How does a small helical protein hold on to a surface made largely of loops, where oily side chains lie among charges and exposed backbone groups? Covering the oily parts releases water, but each polar group buried along the way needs a new partner. This is the problem posed by a site on ubiquitin fusion degradation protein UFD1 from Microsporidia.

The target sequence, possibly one domain of the protein, is: MLFNFFRQNDYDLSLKWRLIPTKYPSNNPNNFGGKALLPQRVIEDLVNLQIPAPYTFEISHSNRLYVSHTGVLEFTARGEEIVVPEWLYQQLEMDQCGLVTVTYKQLMPGRSIKLLPHTTDFLEIESPKRELEKCLVNYQVLTCGDEIVCSFDEYGVMRFTVNQIEPDDDAIYIVDTDLIVEFLPPIGYEEKLENEKSVMRFVEFDDVEDDDIKCVRMKERGICFDFK

The starting design, an 87-residue minibinder, is: SWLKRLLRELEALLAGVLEMTAEEMERQFAAKAAEMEREHARAVAEARTSPERADLDVDHKRLMFALKRYFGEGERLRERDRRRRGR

All structures and binding effects here are computed estimates that only experiments could confirm. Each candidate in this ranked series is built on the best design so far, called the reference, and compared with it.

## Position 58

Were the binder to carry V58D, how would it fare relative to the reference? Likely far worse. Val58, on the binder's third helix, rests against the target's Gly145, Thr161 and Asn163, whereas the aspartate version has no reliable binding pose. A charge in this snug spot probably gives up its water with little in return.

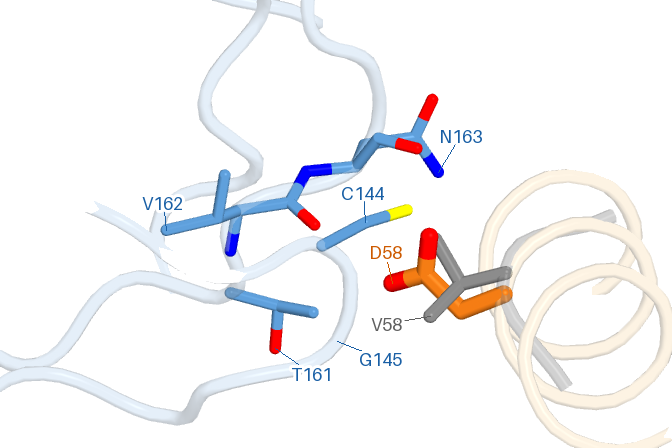
V58D is laid onto the reference pose near target Gly145, Thr161 and Asn163, with the old side chain gray, the new one orange and target residues blue. Only one of the repeated predictions is pictured each time, with dashes for its possible hydrogen bonds; the text goes by what most predictions agree on, which may be fewer bonds.

## Position 54

Should A54Q be considered a gain-of-binding variant? No, predicted binding is about the same. The binder's Ala54 makes a backbone hydrogen bond to target Asn163, while glutamine only grazes target Leu116, Asn163 and Leu184. Binder Ser50 also loses its hydrogen bond to target Glu190, and binder Pro51 its contact with target Ile187. Why these losses cost so little is unclear, and alanine stays.

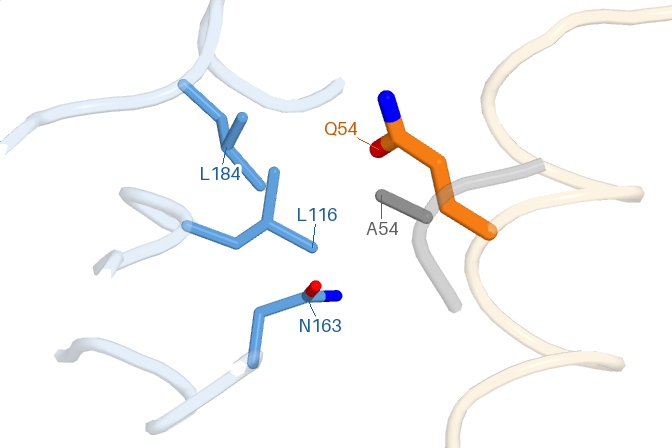
A54Q is shown with target Leu116, Asn163 and Leu184.

## Position 70

Does the binder bind the target better with Y70D? No, it is predicted to bind far worse. The binder's Tyr70 hydrogen-bonds to the backbone of target Asn63 and lies against target Arg64. Aspartate might seem a good partner for arginine, yet the candidate cannot be placed with confidence. It presumably lacks both the reach and the broad face of tyrosine.

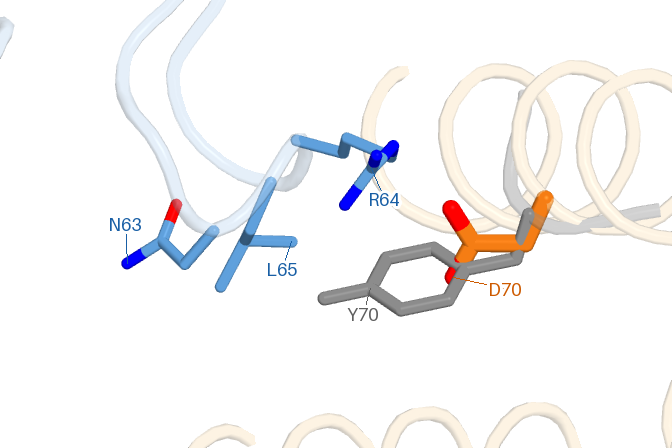
Y70D is overlaid on the reference pose beside target Asn63, Arg64 and Leu65.

## Position 69

Does R69K give better affinity than the reference has? No, predicted affinity is poorer. The binder's Arg69 does three jobs on the target: it hydrogen-bonds to the Arg64 backbone, leans on Val67 and forms a salt bridge with Asp170. Lysine keeps the charge, but the pose becomes uncertain. This suggests that arginine's flat, branched tip matters because it can serve several partners at once.

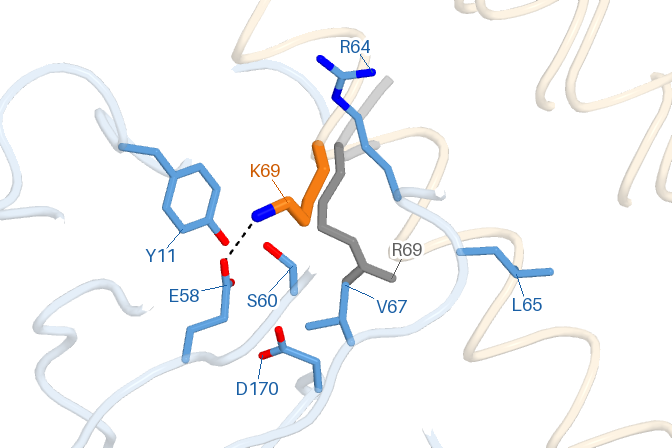
R69K appears with target Arg64, Val67 and Asp170.

## Position 64

Would you expect M64W to help this binder engage the target? No, it is expected to hinder engagement. The binder's Met64 sits against target Phe5, and with tryptophan no dependable arrangement emerges. A rigid double ring may fit poorly where flexible methionine can adapt.

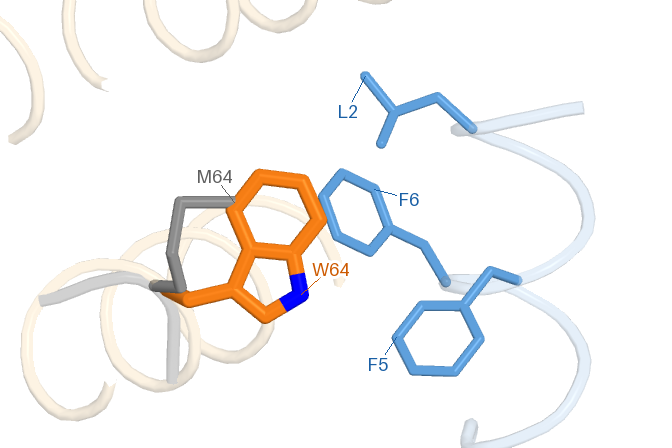
M64W is shown near target Leu2, Phe5 and Phe6.

## Positions 14, 69 and 71

How would a binder carrying L14Y + R69N + F71L fare? Likely far worse than the reference, with no settled pose. In the reference, binder Leu14 brushes target Arg64, and binder Phe71 meets target Phe6. Asparagine at binder position 69 cannot keep the salt bridge to target Asp170. That explanation agrees with R69K, though the three effects cannot be separated.

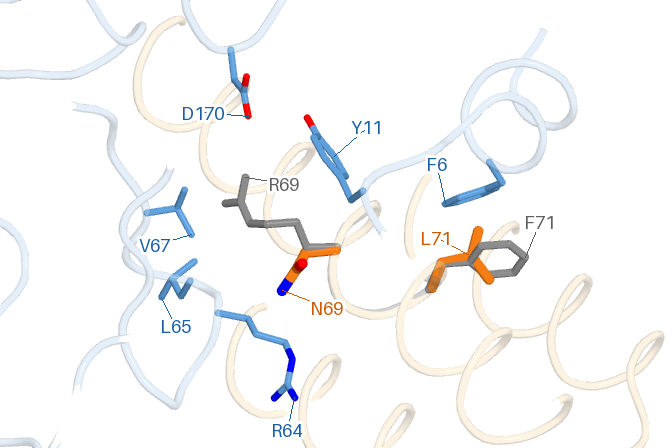
R69N + F71L is overlaid on the reference pose near target Phe6, Arg64, Val67 and Asp170.

## Positions 62, 65 and 73

Is R62V + F65E + E73Y a gain-of-binding variant? No, it loses predicted binding, and its placement is doubtful. Beforehand, binder Arg62 touches target Gly145, binder Phe65 covers target Asp169 and Asp170, and binder Glu73 forms a salt bridge with target Arg64. A glutamate beside two aspartates plausibly brings repulsion, but any of the substitutions could contribute.

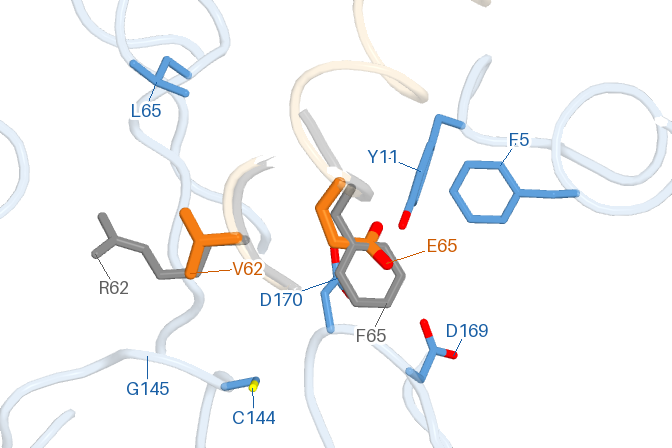
R62V + F65E is laid onto the reference pose beside target Gly145, Asp169 and Asp170.

## Positions 7, 65 and 66

Does the binder bind better with L7N + F65H + A66L? No, the prediction is far worse, without a trustworthy pose. The binder's Leu7 and Ala66 both contact target Leu65, so asparagine may strip away nonpolar cover while the larger leucine crowds the same spot. Histidine also changes the ring facing target Asp169 and Asp170, so no single cause can be assigned.

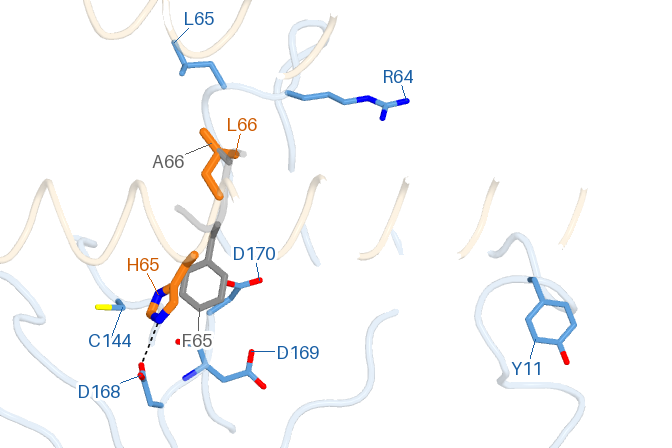
F65H + A66L appears with target Leu65, Asp169 and Asp170.

## Positions 30, 58 and 68

Does A30W + V58T + K68I improve on the reference's affinity? No, computed affinity is far poorer, and no clear binding mode remains. Binder Ala30 only skims target Leu2 and Phe6, while binder Lys68 lies against target Phe5. Added bulk at 30, a hydroxyl replacing a valine methyl at 58, or branching at 68 could each be responsible.

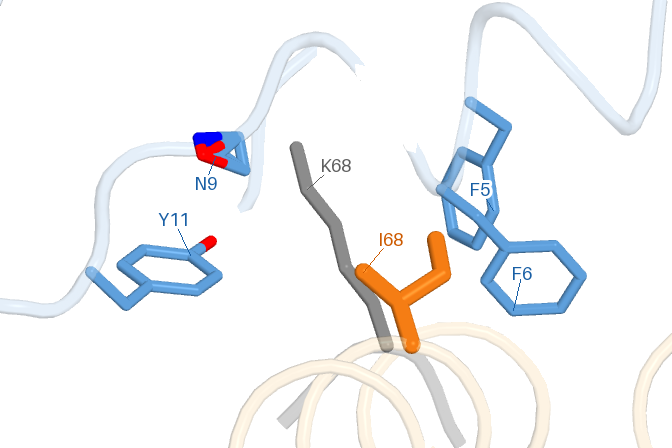
K68I is overlaid on the reference pose near target Phe5, Phe6, Asn9 and Tyr11.

## Position 51

Would you expect P51A to help the binder engage? Yes, it is predicted to help greatly, and this candidate becomes the reference. Proline and alanine both rest on target Ile187, so the contacts do not explain the gain. The position lies near the start of the binder's third helix, where removing proline's ring may let the backbone settle more favorably.

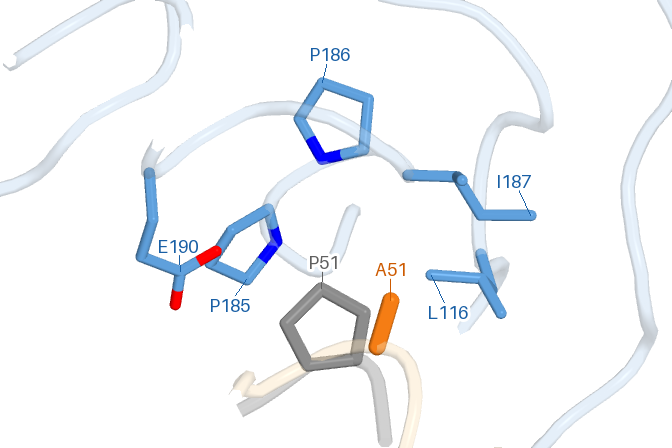
P51A is shown with target Pro186, Ile187 and Glu190.

## Position 55

Were the binder to carry D55L, how would it compare? Likely better than the reference. Asp55, on the binder's third helix, hardly reaches target Leu116 and Asn163. Leucine nestles against that Leu116, and binder Lys61 gains a hydrogen bond to the backbone of target Asn163. Giving a hydrophobic patch a hydrophobic neighbor is the probable benefit, and D55L is carried forward.

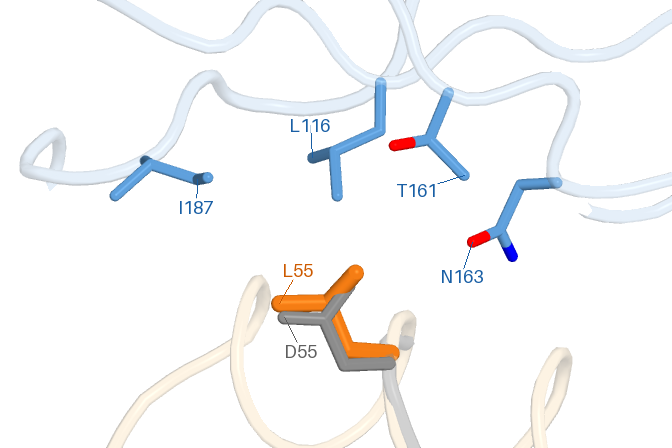
D55L appears beside target Leu116, Thr161, Asn163 and Ile187.

## Position 3

Should L3P count as a gain-of-binding variant? No, its computed effect is neutral, and the reference stands. Both leucine and proline make only glancing contact with target Leu65. Proline often disrupts helices, but it is probably tolerated this close to the start of the binder's first helix.

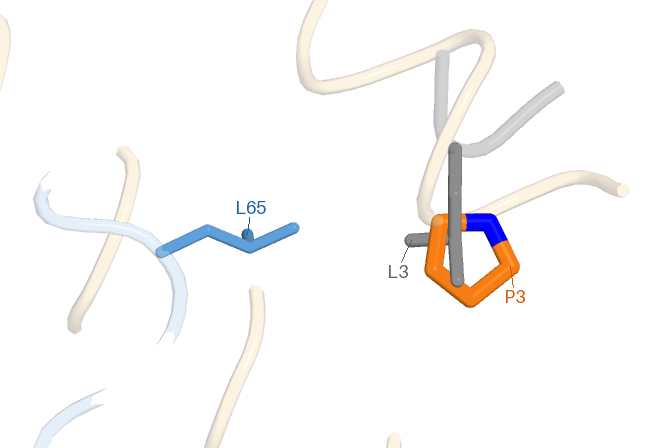
L3P is shown with target Leu65.

## Position 71

Does the binder bind better with F71Y? No, predicted binding is about the same. In the current reference, binder Phe71 has no persistent target partner. Tyrosine reaches target Phe6, and binder Arg62 picks up target Cys144. These extra contacts apparently add little, and the substitution is not kept.

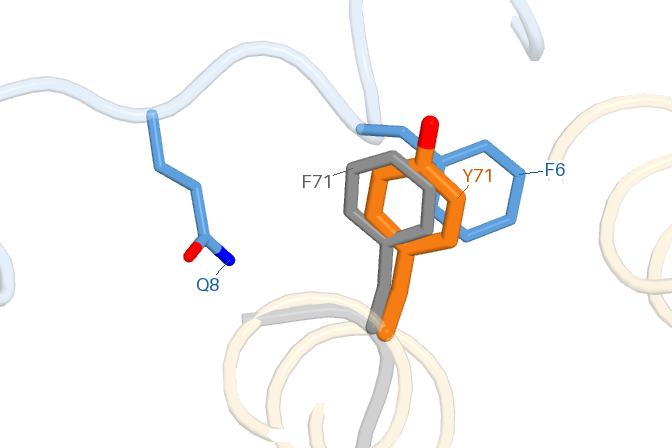
F71Y appears near target Phe6 and Gln8.

## Position 3 again

Does L3M give better affinity than the reference has? No, modelled affinity is about equal, so leucine remains. Methionine likewise just brushes target Leu65. Elsewhere, binder Arg62 gains contact with that residue, while binder Tyr70 loses its hydrogen bond to target Asn63. Together with L3P, this suggests a permissive position.

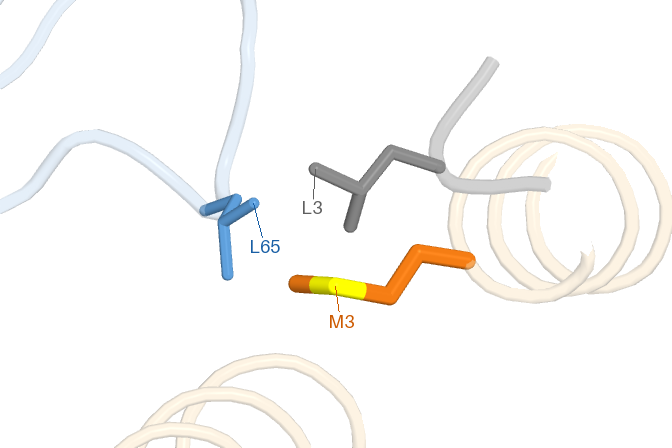
L3M is shown with target Leu65.

## Positions 49, 67 and 73

Would you expect T49I + L67V + E73D to help engagement? No, it is predicted to hinder it severely, leaving the pose unresolved. In the reference, binder Thr49 sits in a loop against target Glu190, binder Leu67 has no lasting target contact, and binder Glu73 pairs with target Arg64. Isoleucine may suit the acidic neighbor poorly, and valine and aspartate may weaken the helix, but none is tested alone.

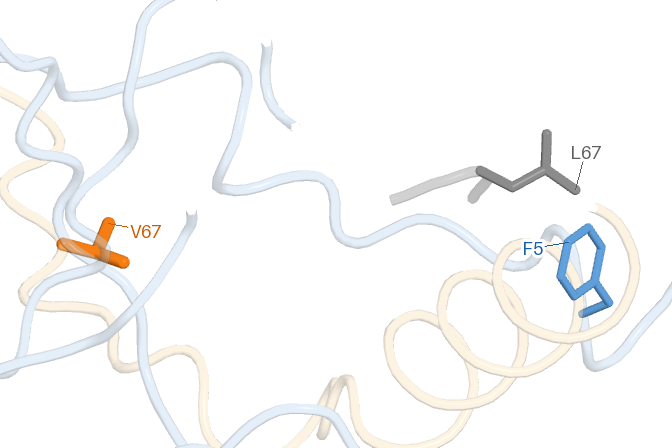
L67V is laid onto the reference pose near target Phe5.

## Positions 11, 54 and 58

How would the binder fare with E11L + A54L + V58Y? Likely far worse than the reference, with no convincing fit. Binder Glu11 scarcely meets target Asn63, binder Ala54 bonds through its backbone to target Asn163, and binder Val58 now fits against target Cys144 and Asn163. Since position 54 tolerates glutamine, crowding by tyrosine at 58 is a reasonable but unproven suspect.

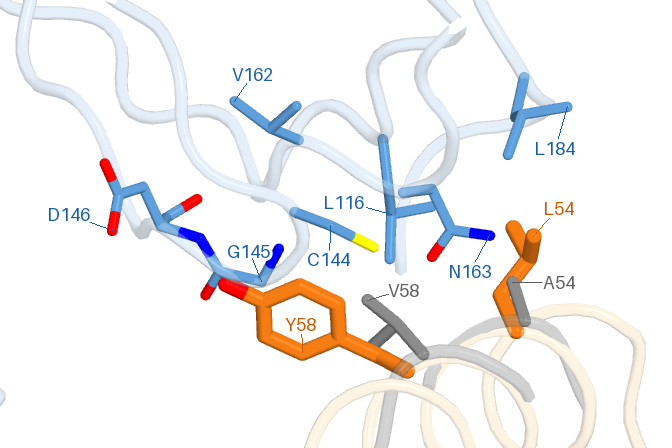
A54L + V58Y is overlaid on the reference pose among target Leu116, Cys144, Gly145 and Asn163.

## Positions 59, 63 and 73

Should D59E + L63V + E73Q be considered a gain-of-binding variant? Yes, it gains predicted binding, and all three third-helix substitutions are carried forward. Previously, binder Asp59 has no stable target contact and binder Leu63 only grazes target Leu65. Now Glu59 and Val63 both press against target Tyr66, with the longer glutamate also hydrogen-bonding to it. Binder Leu6 and Phe65 gain contacts with target Leu65 and Cys144, respectively.

In exchange, binder Gln73 gives up the salt bridge to target Arg64, and binder Tyr70 lets go of target Asn63 and Arg64. The new contacts seem to outweigh these losses, though the credit belongs to the set.

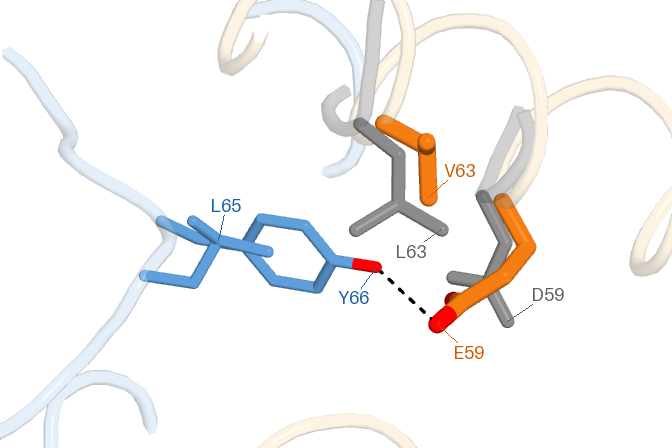
D59E + L63V appears with target Leu65 and Tyr66.

## Position 26

Does the binder bind better with E26M? No, the prediction is about the same, and the reference is unchanged. Glu26, on the binder's second helix, has no consistent target partner in this reference. Methionine reaches target Phe6, and binder Arg76 gains a salt bridge to target Asp12. As with F71Y, more contact with the target's N-terminal stretch appears to bring little.

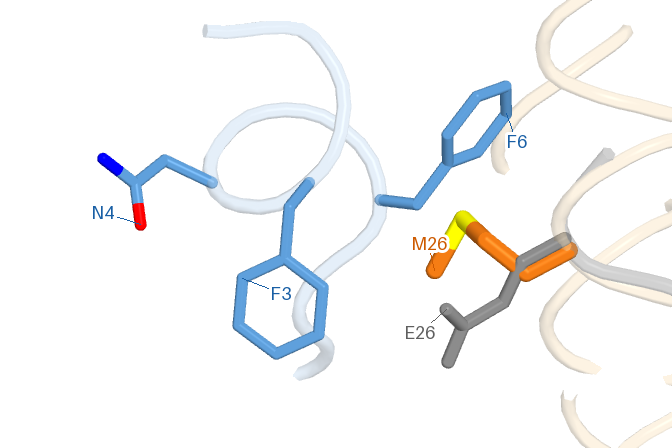
E26M is shown near target Phe3, Asn4 and Phe6.

## What this target wants

The best design overall carries P51A + D55L + D59E + L63V + E73Q. It is predicted to bind far better than the start, through a confidently modelled interface.

Its sequence is: SWLKRLLRELEALLAGVLEMTAEEMERQFAAKAAEMEREHARAVAEARTSAERALLDVEHKRVMFALKRYFGQGERLRERDRRRRGR

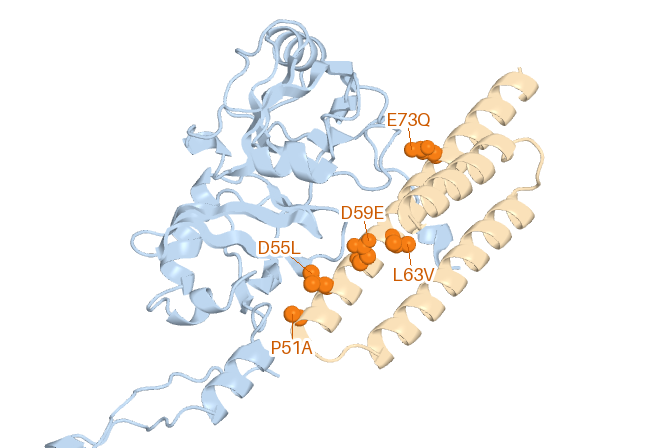
The whole final complex shows the target in pale blue and the binder in pale orange, with side chains that differ from the start as orange spheres.

The predictions favor an interface carried by the binder's third helix. Near its beginning, they favor alanine over proline at 51, against target Ile187, and leucine over aspartate at 55, against target Leu116. Position 58 suits a compact, nonpolar valine beside target Cys144 and Asn163, and position 69 suits arginine, which joins target Asp170 to nearby backbone. Single substitutions support each of these choices.

Less directly, they favor binder Glu59 and Val63 around target Tyr66, binder Phe65 over target Cys144, Asp169 and Asp170, and nonpolar cover for target Leu65 from binder Leu6, Leu7 and Ala66. Hydrogen bonds from binder Ser50 to target Glu190, and from binder Ala54 and Lys61 to target Asn163, round out the modelled fit.

In the binder, the predictions argue against aspartate at 58 or 70, lysine at 69 and tryptophan at 64, and more tentatively against bulk at 58 or 66 and an acid at 65. They show little to gain from varying position 3 or adding contact with target Phe6.